Designing an antibody Fv against a HEPN domain-containing protein

The target is a HEPN domain-containing protein from Eubacteriales, possibly just one of its domains. Its site spans helices and loops, mixing hydrophobic and charged side chains.

Target sequence: MNFDQIYYASGQHKEHFLALVNTKKSNESGYYSAYYILTSSKEIWSLAKKHTQLEEIDFDKILGHGLVSSYKSLVLLAQHLFMASDCFDLDRALESWDQPSYSVALQAIKLRWSLSRDSSEDF

Starting Fv: VH: QVQLQESGGGLVNLGGSMTLSCVASGFDFKYYGMSWVRQTPEKTLELVAAIDKKGRKKYYPDTLKGRVTISRDNAKKTLYLQMSSLNFEDTALYYCARLGPYNNIMLYWGQGTTVTVSS VL: DIELTQSPPSLPVSLGDQVSISCRSSQSLLNKKGNNLLHWYLQKPGQSPKLVIYKADDRVSGVPDRFSGSGSGTDFTLKISRVAAEDLGLYFCSQSLQPLITFGSGTKLEIK

Predicted structure:
């Protein structure tokens, strides 16, 4: 997948995501979908930045901050796409997302699906 | 912080059976594969069993198949190892280790529980 | 099963030395995403094993930069420059290309 050609919510979103992708060595689909969501807004990234390592993403600490409903639903989607968590509720998410947040969610699902089908991933 | 605590080791007679437990905390247990790795008196590390996050896929070395069973209870955040027909080669320090969500990397290990097989 | 041949079994050193540990696999550990699924663990005396290097050459957060991993396919090396007292212990390579994870036989790094 060409990361220059996908949807980004902002120029900052693209900049932070590409910087993270270019410095990390974890290239599994769940990492890409999580990093894409976590960099998608300043509000999310300012909270997530210090809880993200190349092999570990501490979703519990990120979610422990008081995120507004739409951003919380995006982070829960990131957790679901990364580790198959069962805390994501699509109906609540669709009620809370504006168009940019919805577009971020769709692109993250596409990344997770497309990259996982292009190569075998682990156990 | 991630913690894994093994228990259930001890002295067991040749030919006996035992069950080891590993209690997990500090992470969402149900989203990770888990494994048992033992360290022999010669300090050799050997995978004993592995299990996926849903408990559907289980893996054993051929030399242990038929007498070892791995299982998990996600509600209790507990991993189990059942061993039967114990022999002297089963004397070891048994570790529980968390498998990473990708590539089965063992970033977190417990402290281990010792099994000693005697006659 | 994938066999890992680790050498040497023992490495007597003086503090400050540079050392290398070799791990050779019976088959390629390169997966379809281009990752070498070969990892290095250090077990200090009285402790459980701890991951130091993963995917051949990635350091775990908090591991000093005097540790470096290299290699691809079947031949891998862990290098420690300027060995410190906290680096002493048993080193193991391990592969996770298959669900039946296997380990090298170990290398004891100790003061001569």
């Amino acid at each position: 997948m060409n990361f220059d050609q996908i949807y980004y919510a902002s120029g900052q979103h693209k900049e932070h995501f590409l910087a993270l992708v270019n410095t990390k060595k974890s290239n599994e689909s769940g990492y890409y979908s999580a990093y894409y969501i976590l960099t998608s807004s300043k509000e999310i990234w300012s909270l997530a930045k210090k809880h993200t390592q190349l092999e570990e993403i501490d979703f519990d600490k990120i979610l422990g901050h008081g995120l507004v409903s739409s951003y919380k639903s995006l982070v829960l989607l990131a957790q679901h796409l990364f580790m198959a968590s069962d805390c994501f509720d699509l109906d609540r998410a669709l009620e809370s997302w504006d168009q940019p947040s919805y577009s971020v969610a769709l692109q993250a699902i596409k990344l997770r699906w497309s990259l996982s089908r292009d190569s075998s991933e682990d156990f | 912080q991630v913690q894994l605590q093994e228990s259930g080791g001890g002295l067991v007679n040749l030919g006996g059976s035992m069950t080891l437990s590993c209690v997990a905390s500090g992470f969402d247990f149900k989203y990770y594969g888990m494994s048992w790795v033992r360290q022999t008196p010669e300090k050799t590390l050997e995978l004993v069993a592995a299990i996926d996050k849903k408990g559907r896929k289980k893996y054993y070395p051929d030399t242990l198949k038929g007498r070892v069973t791995i299982s998990r209870d996600n509600a209790k955040k507990t991993l189990y190892l059942q061993m039967s027909s114990l022999n002297f080669e089963d004397t070891a320090l048994y570790y529980c280790a968390r498998l990473g969500p990708y590539n089965n990397i063992m970033l977190y290990w417990g402290q281990g529980t010792t099994v000693t097989v005697s006659s | 099963d994938i066999e890992l041949t680790q050498s040497p079994p023992s490495l007597p050193v003086s503090l400050g030395d540079q050392v290398s540990i070799s791990c050779r696999s019976s088959q390629s550990l390169l997966n379809k995403k281009g990752n070498n699924l070969l990892h290095w663990y250090l077990q200090k005396p009285g402790q459980s094993p701890k991951l130091v290097i993963y995917k051949a050459d990635d350091r775990v957060s908090g591991v000093p930069d005097r540790f470096s991993g290299s290699g691809s396919g079947t031949d891998f090396t862990l290098k420690i420059s300027r060995v410190a007292a906290e680096d002493l212990g048993l080193y193991f390579c391990s592969q996770s290309l298959q669900p039946l994870i296997t380990f090298g036989s170990g290398t004891k790094l100790e003061i001569k």

All structures and binding outcomes here come from computation, and none is measured. Binder residues carry H: (heavy) or L: (light) and are numbered sequentially along each chain; target residues have no prefix. Each mutant is built on and compared with the parent, the best design so far.

1. What do H:I51F and L:K55Y do, given that H:Ile51 grazes Phe123 and L:Lys55 forms a salt bridge with Glu28? The mutant is a much poorer predicted binder and is dropped. It cannot be placed reliably on the target; lost charge pairing or added aromatic bulk could be responsible.

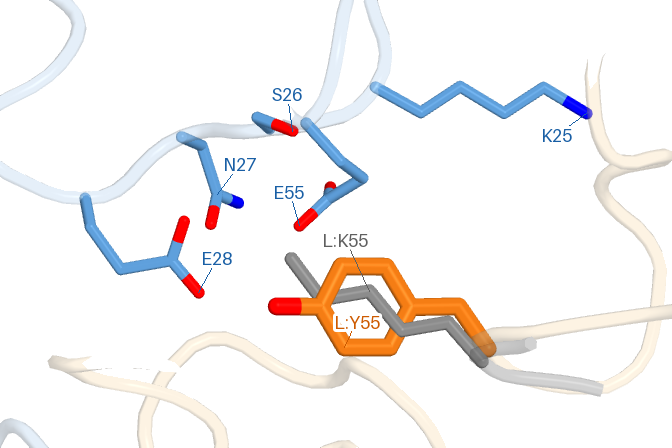
L:K55Y overlaid on the parent's pose near Lys25, Glu28 and Glu55, with the old side chain gray, the new one orange and target residues blue. The close-ups each come from a single predicted structure, whose polar contacts are dashed; only those that persist from model to model count as bonds in the text.

2. How does H:P101V fare, replacing a CDR-H3 proline that rests on Phe82? It is predicted to improve binding, and the mutant becomes the parent. Valine touches both Phe82 and Met83, so its branched side chain probably covers this hydrophobic patch more fully.

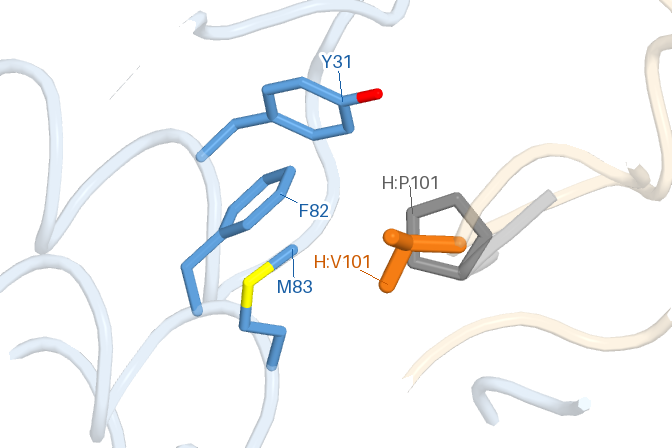
H:P101V beside target Tyr31, Phe82 and Met83.

3. What follows from H:N104I, where the asparagine lies against Phe123? The swap is computed to be unfavorable and is not kept. Isoleucine finds no lasting contact, and neighboring H:Asn103 loses its hydrogen bond to Glu28, suggesting that the loop shifts.

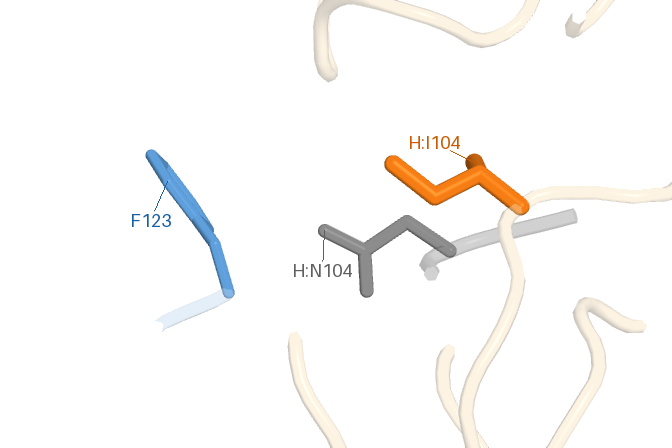
H:N104I with target Phe123.

4. What if H:N103T, H:N104H and L:V60A replace residues that respectively hydrogen-bond to Glu28, touch Phe123 and touch Leu54? The mutant underperforms in silico, so the parent stays. Threonine bonds to Glu55 instead and histidine retains Phe123, but alanine loses Leu54, and H:Val101 leaves Phe82 and Met83. Reduced hydrophobic packing is a plausible cause.

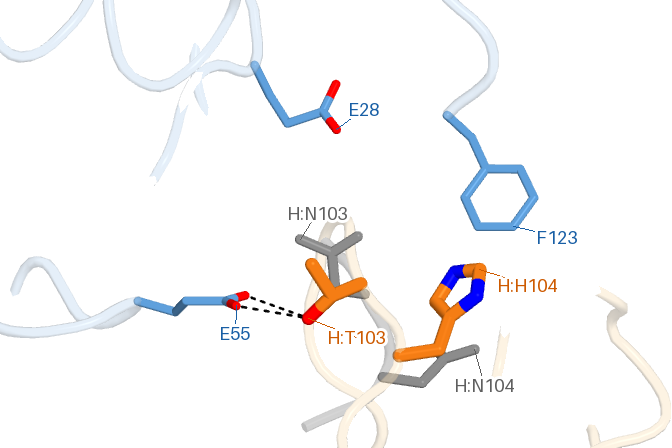
H:N103T and H:N104H with Glu28, Glu55 and Phe123.

5. H:Tyr32 contacts Met83, H:Tyr108 brushes Glu56, and framework residue L:Tyr54 lies against Leu54 and Glu55; what comes of H:Y32I, H:Y108F and L:Y54L? They are predicted to impair binding severely and are discarded. No dependable complex emerges. The aliphatic replacements may lack the broad packing surface of tyrosine.

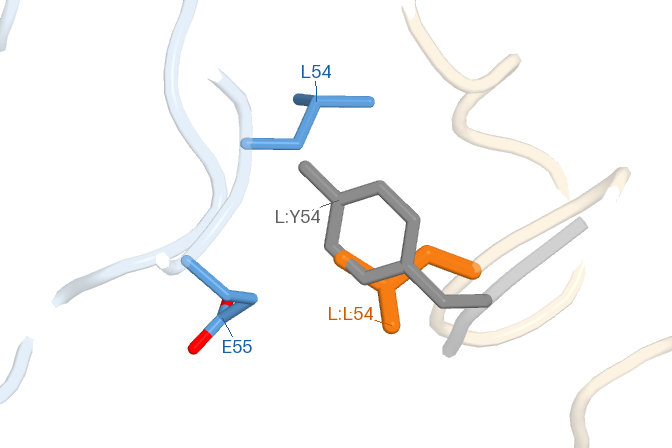
L:Y54L beside target Leu54 and Glu55.

6. What does H:Y102E do at a ring that contacts Glu28, Tyr31 and Phe82 and hydrogen-bonds to the Phe82 backbone? This swap alone is computed to be highly unfavorable and is rejected. The binding geometry becomes uncertain. Glutamate likely forfeits the ring's packing while bringing negative charge close to Glu28.

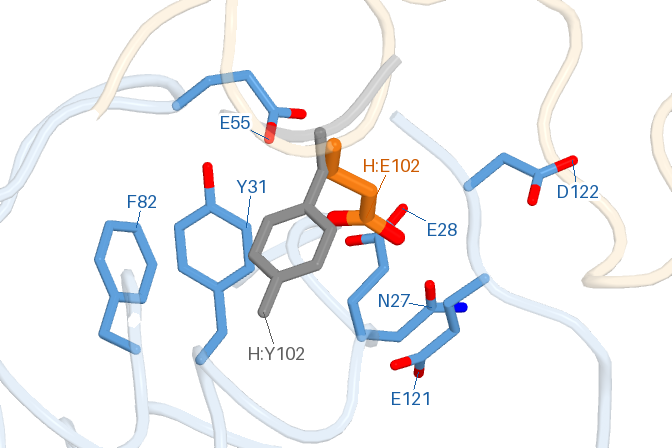
H:Y102E overlaid on the parent's pose near Glu28, Tyr31 and Phe82.

7. How do H:R98T and H:N103I fare, when the arginine pairs with Glu56 and the asparagine hydrogen-bonds to Glu28? The mutant underperforms badly in silico, leaving the parent in place. Its contacts cannot be assigned, but threonine cannot form a salt bridge and isoleucine's side chain cannot hydrogen-bond, so either loss may matter.

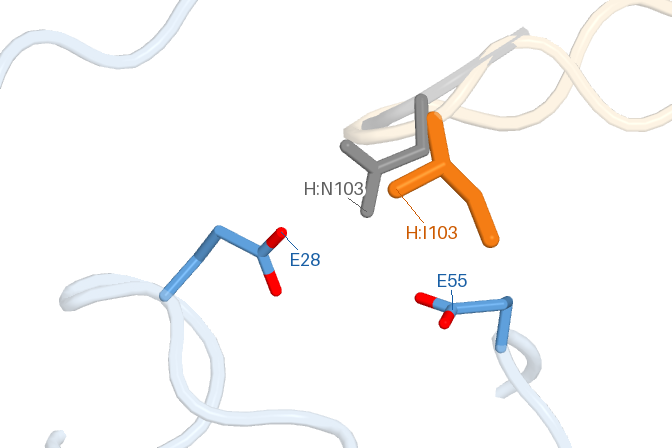
H:N103I laid onto the parent's pose beside Glu28 and Glu55.

8. H:Arg98 pairs with Glu56, L:Lys55 pairs with Glu55 and contacts Lys25, and L:Asp57 pairs with Lys25; what happens with H:R98P, L:K55S and L:D57G? The result is a far poorer predicted binder, also dropped, with no trustworthy placement. Removing complementary charges is a likely cause, though proline and glycine could also disturb the loops.

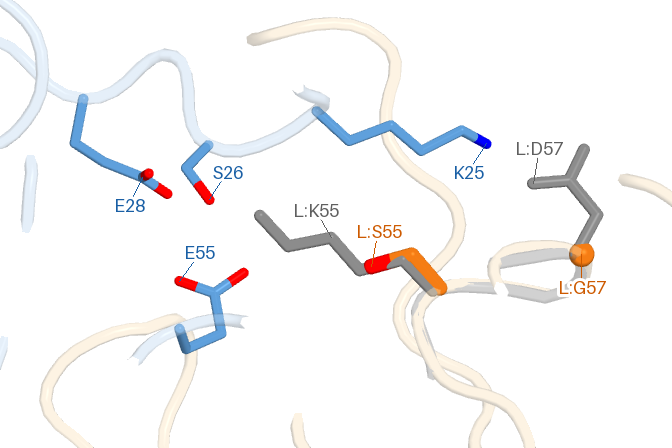
L:K55S and L:D57G superimposed on the parent's pose near Lys25, Glu28 and Glu55.

9. What about H:Y32F, H:K53L and L:D57T, where the tyrosine rests on Met83, the lysine skims Met83 and Ala84, and the aspartate pairs with Lys25? The set is computed to be strongly unfavorable and is abandoned. With no reliable complex to inspect, the cause is unclear, though each swap removes a hydroxyl or a charge.

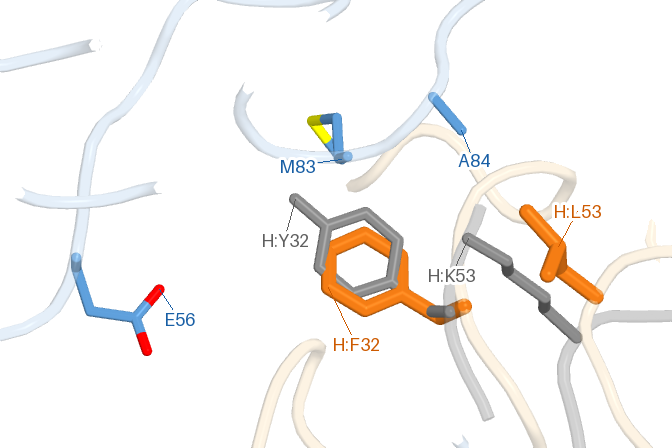
H:Y32F and H:K53L with Glu56, Met83 and Ala84.

10. H:Asp28 just reaches Asp60, H:Gly100 has no stable contact, and L:Val60 touches Leu54; what do H:D28T, H:G100L and L:V60T bring? This mutant outperforms the parent in silico and replaces it. H:Thr28 hydrogen-bonds to Asp60 through backbone and side chain, H:Leu100 meets Glu56, and L:Thr60 meets Glu55. Glu55 also gains hydrogen bonds from L:Tyr54 and L:Ser61 while losing its salt bridge to L:Lys55. Relieving repulsion between the aspartates may help, but no swap is tested alone.

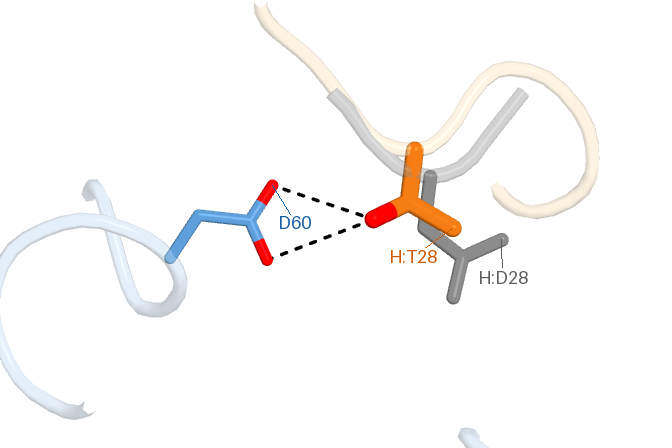
H:D28T beside target Asp60.

11. What results from H:Y102L, L:N35F and L:D58E, when the tyrosine packs and hydrogen-bonds around Gly30 and Phe82, the asparagine skims Ser26 to Glu28, and the aspartate touches Lys25? They are predicted to impair binding greatly and are not kept. Leucine preserves the packing but loses the bonds to the Gly30 and Phe82 backbones, and H:Thr28 lets go of Asp60. These losses may outweigh phenylalanine's packing along Lys24 to Asn27 and glutamate's salt bridge with Lys25.

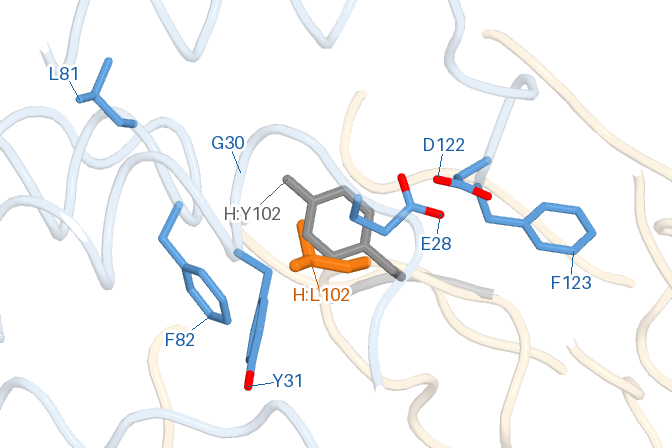
H:Y102L among Glu28, Gly30, Tyr31 and Phe82.

12. What if H:T28D and H:V101P restore the starting residues where threonine bonds to Asp60 and valine covers Phe82 and Met83? The mutant is a much poorer predicted binder, so threonine and valine stay. Aspartate holds no steady contact and proline reaches only Phe82, consistent with repulsion from Asp60 and reduced hydrophobic coverage.

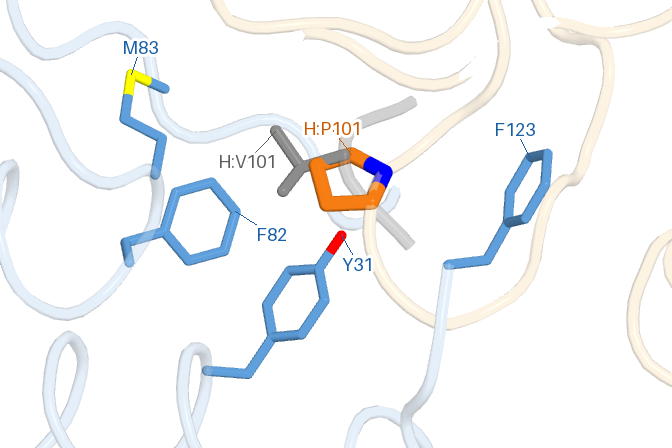
H:V101P with Tyr31, Phe82, Met83 and Phe123.

13. How does H:M106L affect a CDR-H3 position with no lasting target contact? Predicted binding is essentially unchanged, and the parent remains. Leucine does not engage the target either, which probably explains the tolerance for this conservative swap.

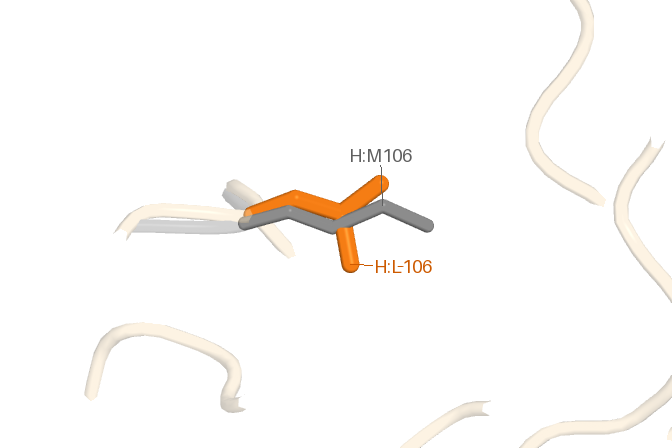
H:M106L, with no target residue near enough to draw.

14. What does L:K33F do, given that the lysine touches Asn27 and Ser119 and bonds to the Asn27 backbone? It is computed to be about neutral and is not adopted. Phenylalanine hydrogen-bonds to Asn27 through its own backbone, so the side chain may matter little here.

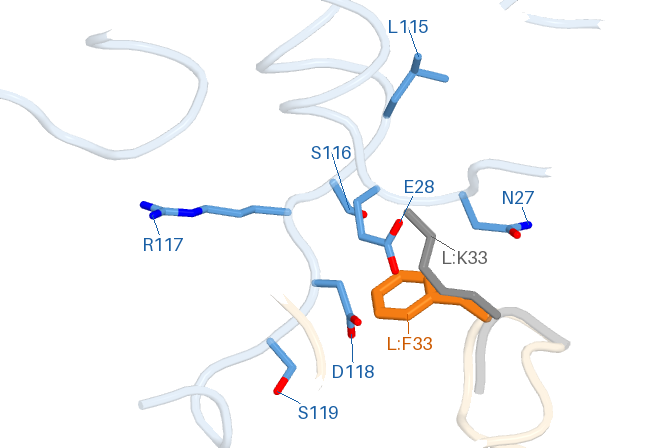
L:K33F near Asn27, Glu28 and the stretch from Leu115 to Ser119.

15. What comes of H:N103S and L:L37M, where the asparagine now only brushes Glu28 and the leucine has no stable contact? The mutant is a better predicted binder and becomes the parent. Serine merely grazes Glu55 and methionine stays out of steady contact, so direct contacts do not explain the gain. The loops may settle differently: H:Val101 gains a backbone hydrogen bond to Tyr31 and L:Asn35 bonds to the Lys25 backbone, although H:Val101 leaves Met83 and L:Lys55 loses a salt bridge with Glu28.

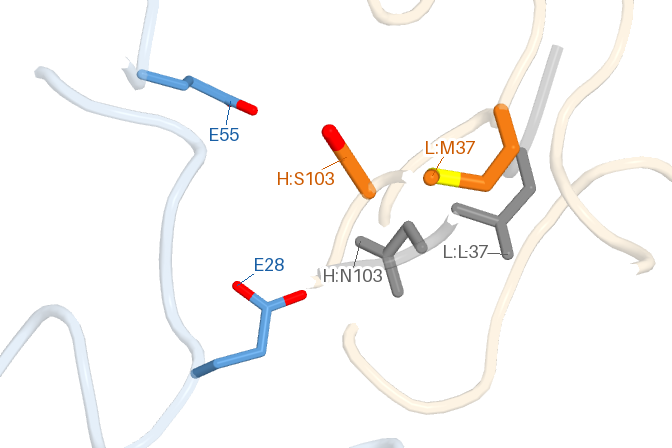
H:N103S and L:L37M with Glu28 and Glu55.

16. L:Asn35 hydrogen-bonds to Asn27 and the Lys25 backbone, while L:Ser61 skims Leu54; how do L:N35E and L:S61L fare? The pair underperforms in silico and is set aside. Glutamate bonds to the Asn27 backbone and leucine meets Gln53, but H:Val101 loses its bond to Tyr31. Glutamate also lacks asparagine's hydrogen-bond donor, which may explain the lost link to Lys25.

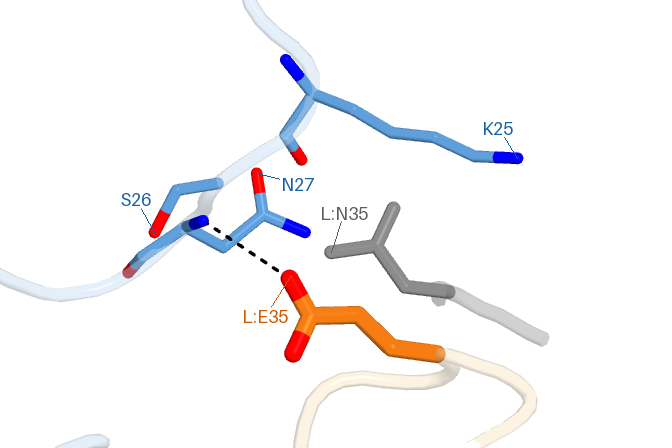
L:N35E beside Lys25, Ser26 and Asn27.

17. What happens with H:G33R and L:P99G, at two positions without persistent target contacts? They are predicted to impair binding, and the parent stands. Arginine only grazes Asp122 and Phe123, glycine grazes Phe123, and H:Val101 regains Met83 but loses its bond to Tyr31. Altered backbone flexibility may be the cost.

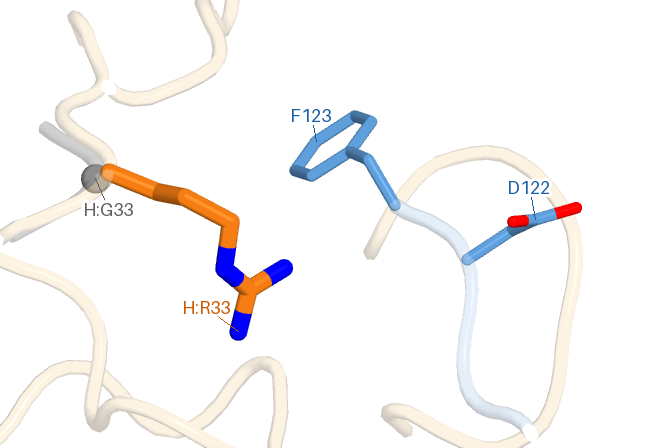
H:G33R near Asp122 and Phe123.

The best design overall is mutant 15, a far better predicted binder than the starting Fv, with a confidently modelled interface. It carries H:D28T, H:G100L, H:P101V, H:N103S, L:L37M and L:V60T.

Final Fv: VH: QVQLQESGGGLVNLGGSMTLSCVASGFTFKYYGMSWVRQTPEKTLELVAAIDKKGRKKYYPDTLKGRVTISRDNAKKTLYLQMSSLNFEDTALYYCARLLVYSNIMLYWGQGTTVTVSS VL: DIELTQSPPSLPVSLGDQVSISCRSSQSLLNKKGNNMLHWYLQKPGQSPKLVIYKADDRTSGVPDRFSGSGSGTDFTLKISRVAAEDLGLYFCSQSLQPLITFGSGTKLEIK

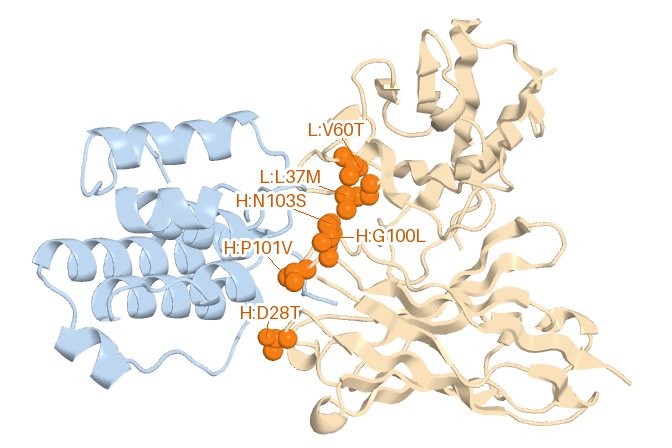
The final complex, with the target pale blue, the binder pale orange and side chains that differ from the start as orange spheres.

What does this target want from a binder? The predictions favor a hydrophobic center on Phe82, with valine at H:101 and tyrosine at H:102, whose ring also packs against Glu28, Gly30 and Tyr31 while the residue hydrogen-bonds to the Phe82 backbone. Single swaps support both choices. Further tyrosines flank them: H:Tyr31 and H:Tyr32 on Met83, and L:Tyr54 on Leu54 and Glu55.

Around that center, the modelled interface favors complementary charges: H:Lys30 with Asp86, H:Arg98 with Glu56, L:Lys55 with Glu55, and L:Asp57 and L:Asp58 with Lys25. Neutral hydrogen-bonding residues appear to suit H:28, facing Asp60, and L:35, facing Lys25 and Asn27, though that evidence comes from combined swaps.

The predictions argue against glutamate at H:102 and isoleucine at H:104. With less certainty about each swap, they also discourage an acid opposite Asp60, stripping away salt bridges and replacing the interface tyrosines.